Student: The target is an SseB protein N-terminal domain-containing protein from Planctomycetia.

Target sequence: MSDSTESLESQLATAIEQRDAVLVRQLFEAAEFVLLTMSDDEDDDDEGANVFSTDLDGMHLVVAFTSEQTAGDFVHSMEEYYEEGDEIEGYVLDGDALLQYMPPEHGLFLNPESEQSLVIDHELLELVQKSEV

Starting nanobody: DVQLVESGGGLVQPGGSLRLSCAASGFTFSDYNMGWFRQAPGKEREFIGAITSIRGPVFYAVSEWGRFTISRDNSKNTLYLQMNSLRPEDTAVYYCAATLSRDPLNKKAYKYWGQGTLVTVSS

In silico complex, binder last:
């Protein structure tokens, strides 16, 4: 029985620590996420939207957010790296859409630069994706 | 001969609702990711959202989340946009578009476009 006042982020942290892919999947299906993309005039010809991603300790991670606030805080923290012509766009999607969008062999970095940050490594994320065939 | 035809536009009062349809022909509809775009007078065309061909996950521009719902019916080759809580700033020509790109967010990869349907939100 989950505590109905416990945050999504707290519940995810516990499920990730336990590597409970079924519970992570269930939490994802009840949640919405924000992806950020960046483009400029010269990147319009590239193969797609430039979703924020990073390399942490040898892990390739897509960056996503559990709220508009954590996404906005991240964009604000990055303001000094922006140039004129750079365009950051936000997209909302549910957890099923996020799991389908994920490129192969990537993990997920939720809410970077915040106290709510979480990392789901590639192996756990693959198990989460398999939980609903 | 690919064709996308939007319908359902019109005049609606603020707070009202409209459902737009996009009828597709000339290609295998179920293979394509589909998107909705709009262009307000004097503005650039903007992305509203997209629905994937496989199992139908949907992506929305953050500014439009919560008011708009995208769906598709592959048996009727039809894409839908349900718009609720409409505001005067939603006044625009609405376009559907189709892409084979695996990334529905790649706005430059949308190859086929409809002629658009006008939505006017005014009292």
């Amino acid at each position: 029985m989950s505590d109905s006042t416990e945050s999504l982020e707290s519940q995810l942290a516990t499920a990730i620590e336990q590597r409970d892919a079924v519970l992570v999947r269930q939490l994802f299906e009840a949640a919405e996420f924000v992806l950020l993309t960046m483009s400029d005039d010269e990147d319009d010809d590239d193969e797609g939207a430039n979703v924020f991603s990073t390399d942490l300790d040898g892990m390739h991670l897509v960056v996503a957010f559990t709220s508009e606030q954590t996404a906005g805080d991240f964009v604000h923290s990055m303001e000094e790296y922006y140039e004129e012509g750079d365009e950051i766009e936000g997209y909302v999607l549910d957890g099923d859409a996020l799991l389908q969008y994920m490129p192969p062999e990537h993990g997920l970095f939720l809410n970077p630069e915040s106290e709510q940050s979480l990392v789901i490594d590639h192996e756990l994320l693959e198990l989460v994706q398999k939980s609903e065939v | 001969d690919v064709q996308l035809v939007e319908s359902g536009g019109g005049l609606v009062q603020p707070g009202g609702s409209l459902r737009l349809s996009c009828a597709a022909s000339g290609f295998t509809f179920s293979d394509y990711n589909m998107g909705w775009f709009r262009q307000a007078p004097g503005k650039e065309r903007e992305f509203i959202g997209a629905i994937t061909s496989i199992r139908g996950p949907v992506f929305y521009a953050v500014s439009e989340w919560g008011r708009f719902t995208i769906s598709r019916d592959n048996s009727k080759n039809t894409l839908y946009l349900q718009m609720n809580s409409l505001r005067p700033e939603d006044t625009a020509v609405y376009y559907c578009a189709a892409t084979l790109s695996r990334d529905p967010l790649n706005k430059k990869a949308y190859k086929y476009w409809g002629q658009g349907t006008l939505v006017t939100v005014s009292s």

Tutor: All structures and effects of sequence changes here are inferred from computer predictions, not measured.

Student: Numbering sequentially along each chain, the first round makes F59N, N106V and K108Q in the binder. Is that bad news for binding?

Tutor: Yes, predicted binding suffers badly. The binder's Phe59, in CDR2, rests against target Leu93 and Tyr101. In CDR3, Asn106 hydrogen-bonds to the backbone of target Glu47, and Lys108 grazes target Asp44. The variant cannot be placed reliably. A small polar asparagine probably covers the hydrophobic patch poorly, but any of the substitutions could contribute. The starting sequence remains the working design.

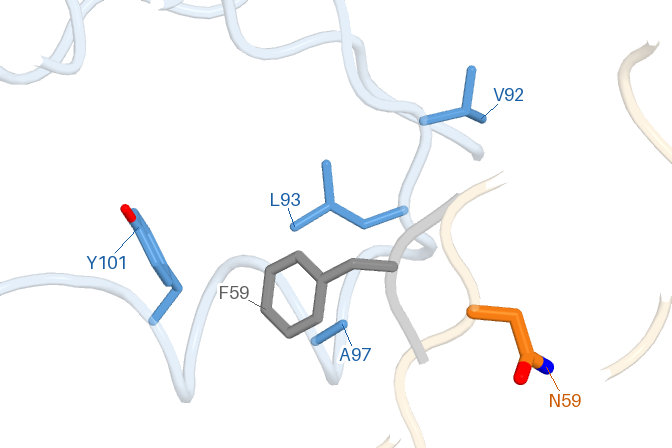
F59N, with the variant laid onto the earlier pose, shows the old side chain in gray, the new in orange, and target Val92, Leu93, Ala97 and Tyr101 in blue. Here and below, any dashes link polar atoms that lie close in one sampled model; only those that persist from model to model count as bonds in the text.

Student: After D103N and K107S, does the binder attach better than before?

Tutor: No, it is predicted to attach far less well. Binder Asp103 hydrogen-bonds to the target's Tyr101 and Ala49 backbone, while binder Lys107 forms a salt bridge with target Glu89. The new contacts are uncertain, but serine cannot make that bridge, and neutral asparagine may accept hydrogen bonds less strongly than aspartate.

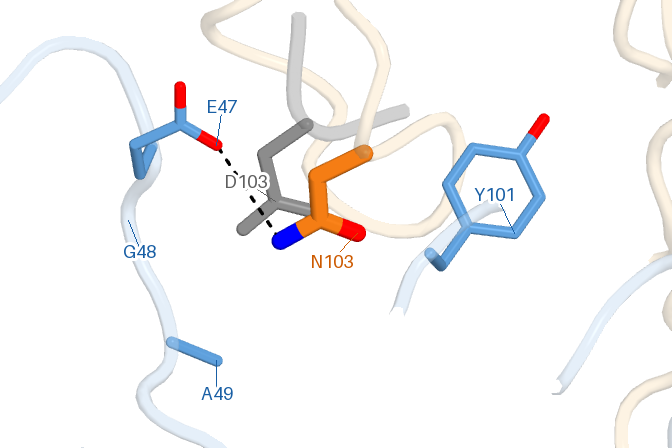
D103N is shown with target Glu47, Gly48, Ala49 and Tyr101.

Student: Would a variant with L105V and N106D be preferred over the working design?

Tutor: No, the working design is expected to bind much better. Its Leu105 lies against target Tyr91 and Tyr101. With no dependable structure for the variant, I can only infer that valine reaches those rings less well, or that aspartate at 106 is repelled by the target's acidic loop around Glu47.

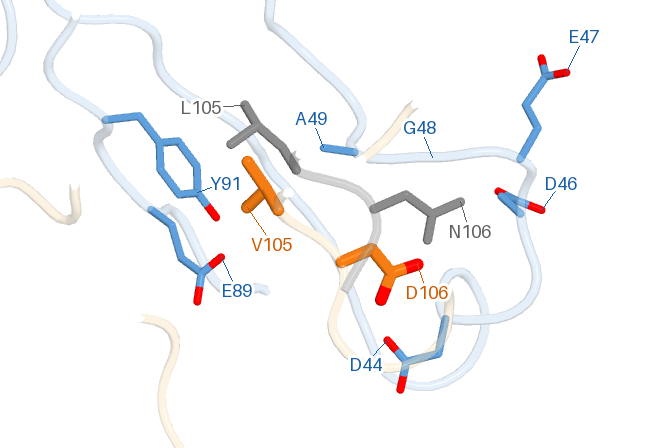
L105V and N106D are laid onto the earlier pose beside target Asp44, Asp46, Glu47, Gly48, Ala49, Glu89 and Tyr91.

Student: Would V58P and N106R make the binder better?

Tutor: Probably not; the prediction looks worse. Binder Val58 only brushes target Val92, Leu93 and Ala97, while binder Asn106 sits against target Gly48. Arginine might seem suited to an acidic loop, but could be too bulky so near its backbone. The variant's placement is too uncertain to tell.

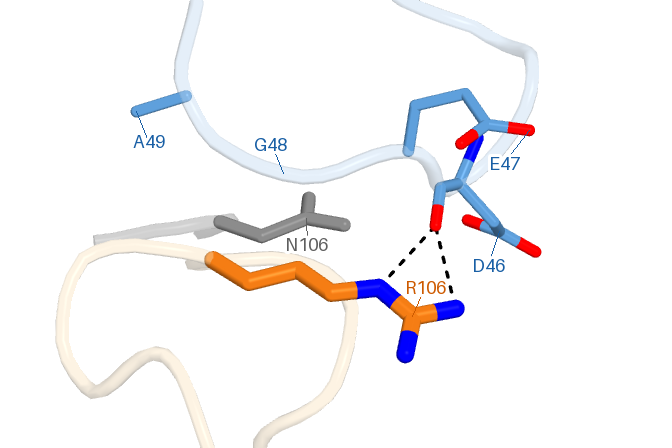
N106R appears with target Asp46, Glu47, Gly48 and Ala49.

Student: Are R55H, N106G and K107I bad news for binding?

Tutor: Yes, modelled binding suffers. Binder Arg55 makes only glancing contact with target Val133. Glycine removes the side chain at 106, and isoleucine cannot replace Lys107's charge pairing with target Glu89. That lost charge is a plausible cause, though no trustworthy arrangement emerges to support it.

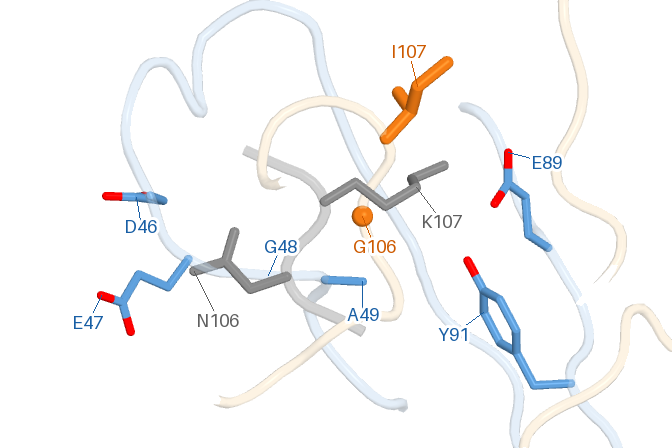
N106G and K107I appear with target Asp46, Glu47, Gly48, Ala49, Glu89 and Tyr91.

Student: Does the binder attach better after V58P and K107H?

Tutor: No, its computed attachment is much poorer. Histidine is shorter than lysine and mostly uncharged at neutral pH, so it probably makes a poor partner for target Glu89. Proline also restricts the binder's backbone. Their effects cannot be separated, and the new contacts are unresolved.

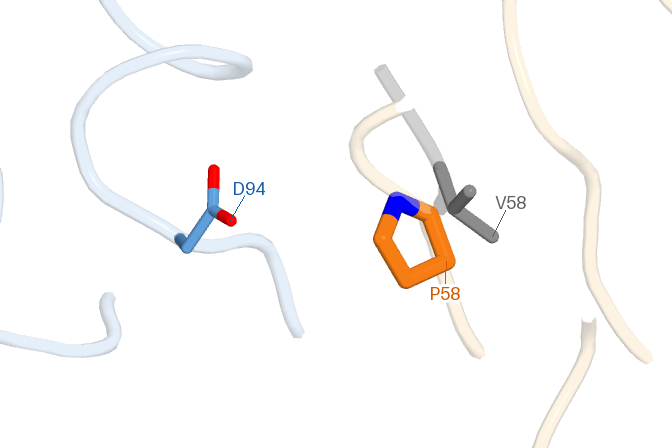
V58P is shown with target Asp94.

Student: Would P57Q, L105Y and K108F be preferred for engaging the target?

Tutor: No, the prediction strongly favors the working design. Its Pro57 sits against Ala97 and Gln100 on a target helix. The variant has no clear docking position. Tyrosine at 105 may crowd the target's tyrosines, and phenylalanine at 108 removes a positive charge near the acidic loop.

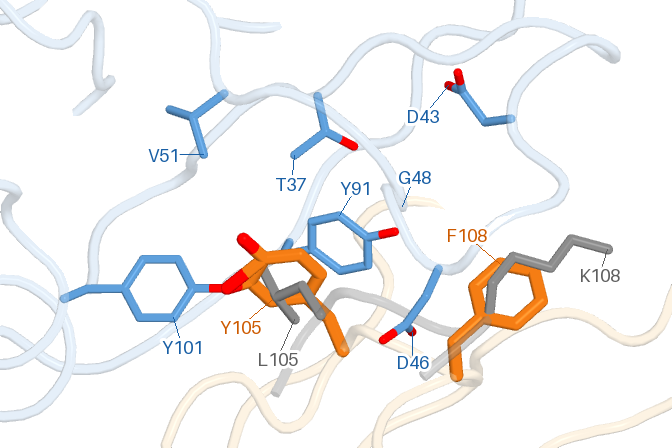
L105Y and K108F appear with target Thr37, Asp43, Asp46, Gly48, Val51, Tyr91 and Tyr101.

Student: Would P57T and K107W improve the binder?

Tutor: Probably not; it looks worse in the model. Threonine replaces the proline ring against the target helix, and tryptophan puts a large neutral group where lysine pairs with target Glu89. Losing that pairing may matter again, but where the new side chains settle is unknown.

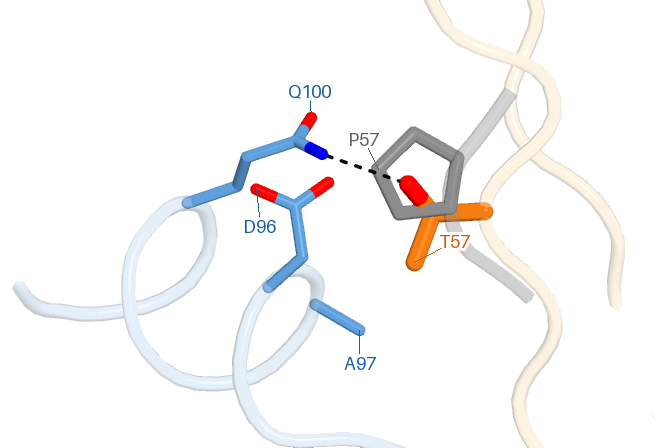
P57T is shown with target Asp96, Ala97 and Gln100.

Student: Do F59L and D103G spell trouble for binding?

Tutor: Yes, predicted binding falls sharply. Both original binder residues touch target Tyr101. Leucine stays hydrophobic but lacks phenylalanine's broad face, and glycine has no side chain to accept hydrogen bonds. The pair may loosen the hold around that tyrosine, although the resulting complex is too uncertain to inspect.

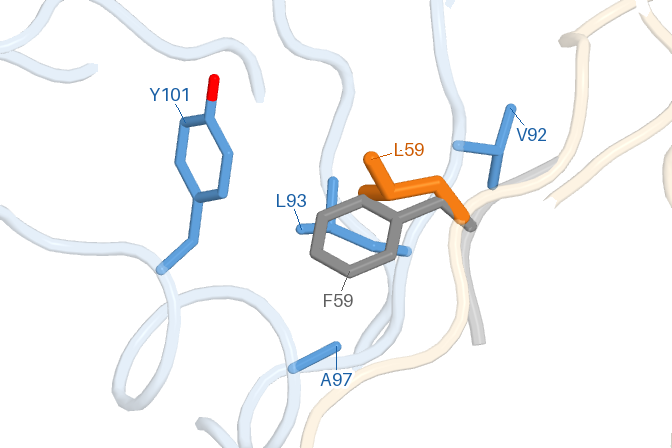
F59L is laid onto the earlier pose beside target Val92, Leu93, Ala97 and Tyr101.

Student: With T52I, V58I and K108Q, does the binder attach better?

Tutor: No, it is expected to attach far less well. All three original residues only skim the target, with binder Thr52 near target Gln100. Such light contacts don't explain so large a drop, and the variant offers no reliable structure. The working design is still the starting sequence.

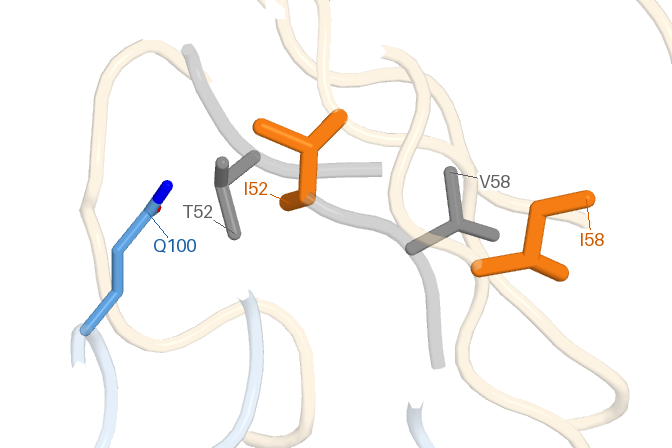
V58I and T52I are shown with target Gln100.

Student: Would R55H, P57N and N106G be preferred over it?

Tutor: Yes, this variant is predicted to bind far better. Where binder Arg55 grazes target Val133, His55 lies against target Gln100 and hydrogen-bonds to it. Binder Asn57 keeps proline's contacts with target Ala97 and Gln100. Binder Gly106 gives up the hydrogen bond to target Glu47 and only brushes that loop, and framework Trp65 loses its bond to target Glu32.

Compact polar side chains plausibly suit the target's Gln100, whose amide both donates and accepts hydrogen bonds. R55H and N106G also appear in the losing combination with K107I, so keeping Lys107, adding Asn57, or both seems to matter. All three substitutions enter the working design.

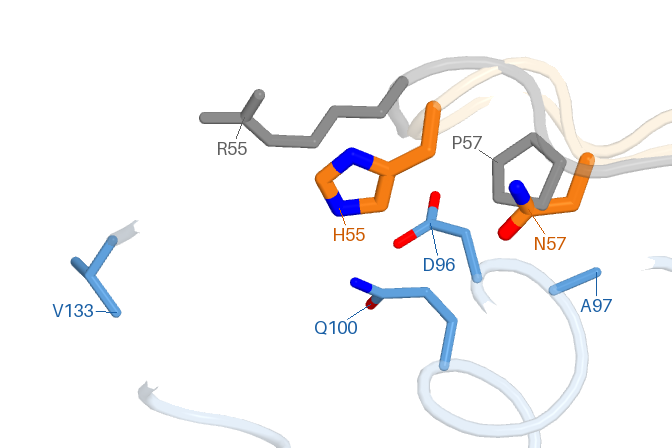
P57N and R55H appear with target Asp96, Ala97, Gln100 and Val133.

Student: Would D103Y and L105W make this new working design better?

Tutor: Probably not; the prediction looks far worse. Binder Asp103 nestles against target Gly48 while bonding to target Ala49 and Tyr101, and binder Leu105 still meets both target tyrosines. Two large aromatics probably overfill this space and sacrifice the aspartate's bonds, though no credible fit shows this directly.

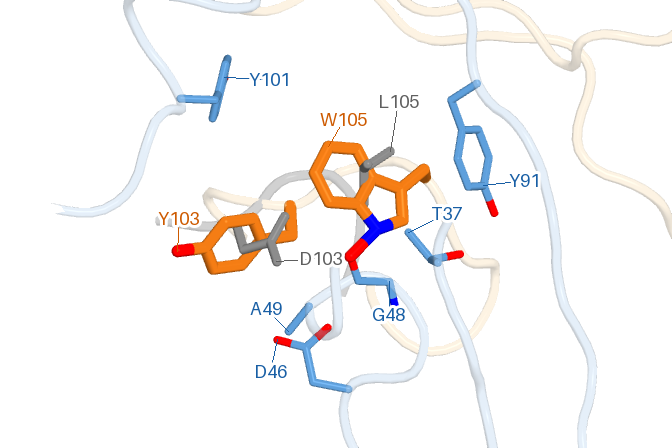
D103Y and L105W appear with target Thr37, Asp46, Gly48, Ala49, Tyr91 and Tyr101.

Student: Are F59V, D103L and L105Q bad news?

Tutor: Yes, computed binding suffers greatly. All three binder positions contact target Tyr101. Valine shrinks a hydrophobic side chain, leucine removes a hydrogen-bonding one, and glutamine makes a greasy one polar. The variant's position is unresolved, but a chemical mismatch around that tyrosine is a reasonable inference.

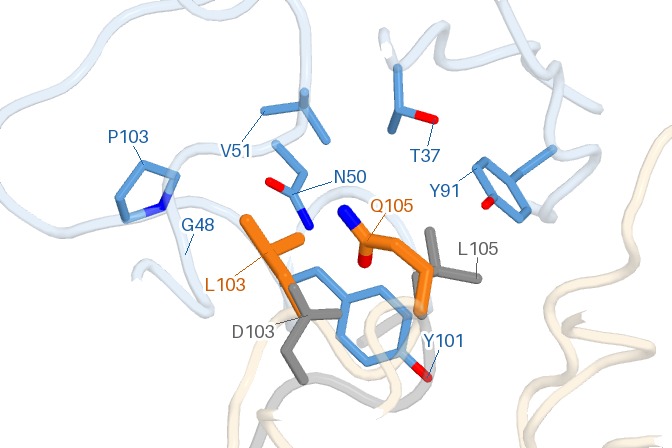
D103L and L105Q appear with target Thr37, Gly48, Asn50, Val51, Tyr91, Tyr101 and Pro103.

Student: After H55Q, F59I and K111Y, does the binder attach better?

Tutor: No, it attaches far less well in the prediction. Binder Gln55 loses histidine's hydrogen bond and only skims target Asp96 and Gln100. Binder Ile59 keeps target Leu93 but trades Tyr101 for Tyr91. Neither residue at binder position 111 makes steady contact.

Elsewhere, the salt bridges from binder Lys107 and Lys108 to target Glu89 and Asp44 disappear. Binder Asn57 gains a hydrogen bond to target Gln100, apparently too little to compensate.

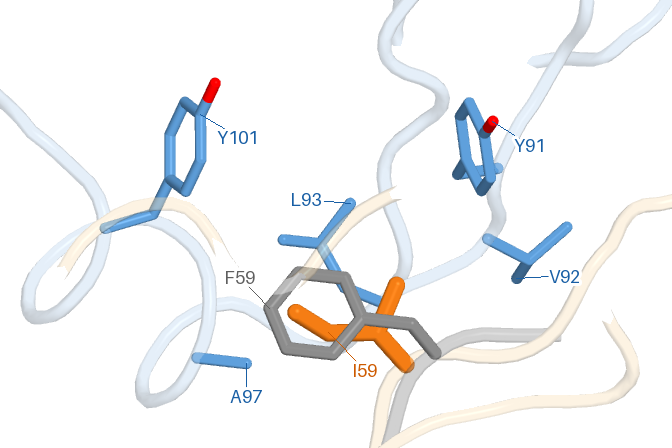
F59I is shown with target Tyr91, Val92, Leu93, Ala97 and Tyr101.

Student: Would a variant with T52D and V58P be preferred over the working design?

Tutor: Yes, it is predicted to bind better. Binder position 52 has no steady target contact before or after, and Pro58 brushes target Val92 and Leu93 just as valine does, so local contacts don't explain the gain.

Farther away, binder Trp65 regains its hydrogen bond to target Glu32 and settles against target Val34 and Ser67. Binder Val62 loses contact with target Tyr91, and binder Lys108 its bridge to target Asp44. The pair may reshape CDR2 and reseat the neighboring framework. V58P also occurs in two losing variants, so it cannot simply take the credit. Both substitutions are carried forward.

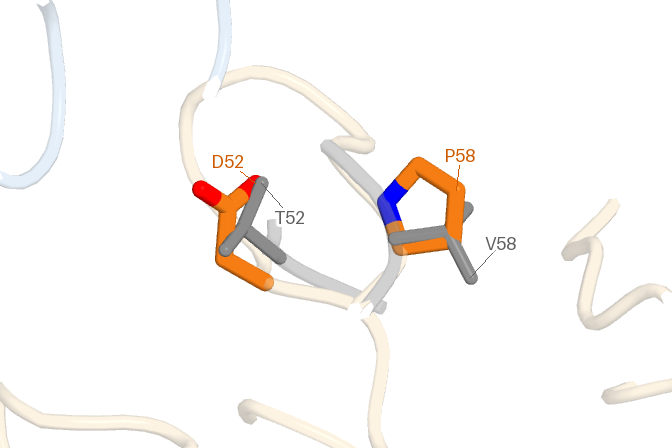
V58P and T52D are shown, with no target residue close enough to be drawn.

Student: Would D103S, P104F and K107R make the binder better?

Tutor: Probably not; modelled binding looks far worse. Binder Ser103 still touches target Gly48 but loses aspartate's hydrogen bonds. Binder Phe104 loses proline's light touch on target Tyr101. Binder Lys107 bridges target Glu87 and Glu89, whereas Arg107 has no steady contact despite keeping the charge. Binder Leu105 gains a backbone hydrogen bond with target Tyr91 but leaves Tyr101, suggesting that CDR3 shifts. None of these substitutions is kept.

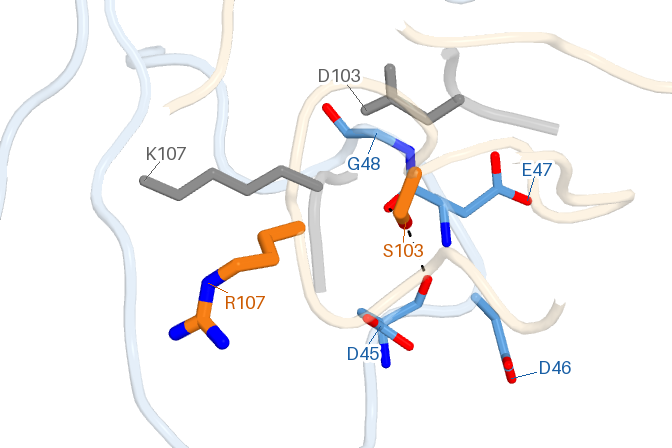
D103S and K107R are shown with the old binder laid onto the new pose, beside target Asp45, Asp46, Glu47 and Gly48.

Student: Which design is best overall?

Tutor: The one carrying T52D, R55H, P57N, V58P and N106G. It is predicted to bind far better than the start, and its interface is modelled with confidence.

Final sequence: DVQLVESGGGLVQPGGSLRLSCAASGFTFSDYNMGWFRQAPGKEREFIGAIDSIHGNPFYAVSEWGRFTISRDNSKNTLYLQMNSLRPEDTAVYYCAATLSRDPLGKKAYKYWGQGTLVTVSS

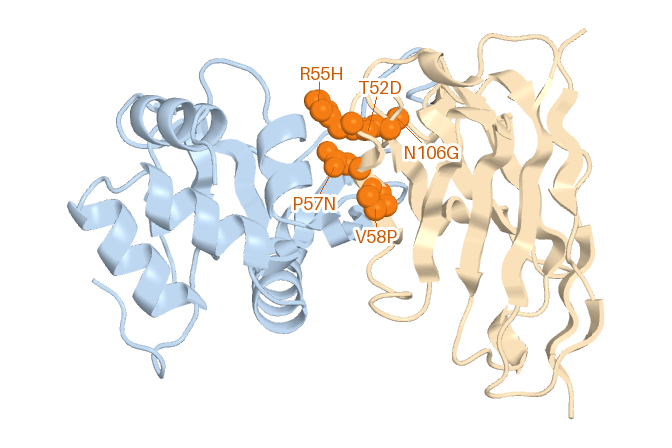
The final complex shows the target in pale blue and the binder in pale orange, with side chains that differ from the start as orange spheres.

Student: What does this target want from a binder?

Tutor: The predictions favor surrounding target Tyr101 with the binder's aromatic Phe59, hydrogen-bonding Asp103 and medium-sized hydrophobic Leu105, while binder Lys107 pairs with target Glu87 and Glu89. Every variant altering any of these four fares worse, though always with other substitutions alongside.

They also favor compact polar His55 and Asn57 in the binder against target Gln100, together with Gly106 beside the acidic loop, and then Asp52 and Pro58 as a pair. In the framework, Tyr60 and Val62 make backbone hydrogen bonds with the target strand at Val92 and Gly90, Phe47 covers target Tyr91, and Trp65 meets target Glu32 and Val34. Alternatives there are untested.

On these predictions, avoid shrinking or enlarging the hydrophobic residues against the target's tyrosines, removing the binder's carboxylate at 103, or assuming that any positive side chain can replace its Lys107.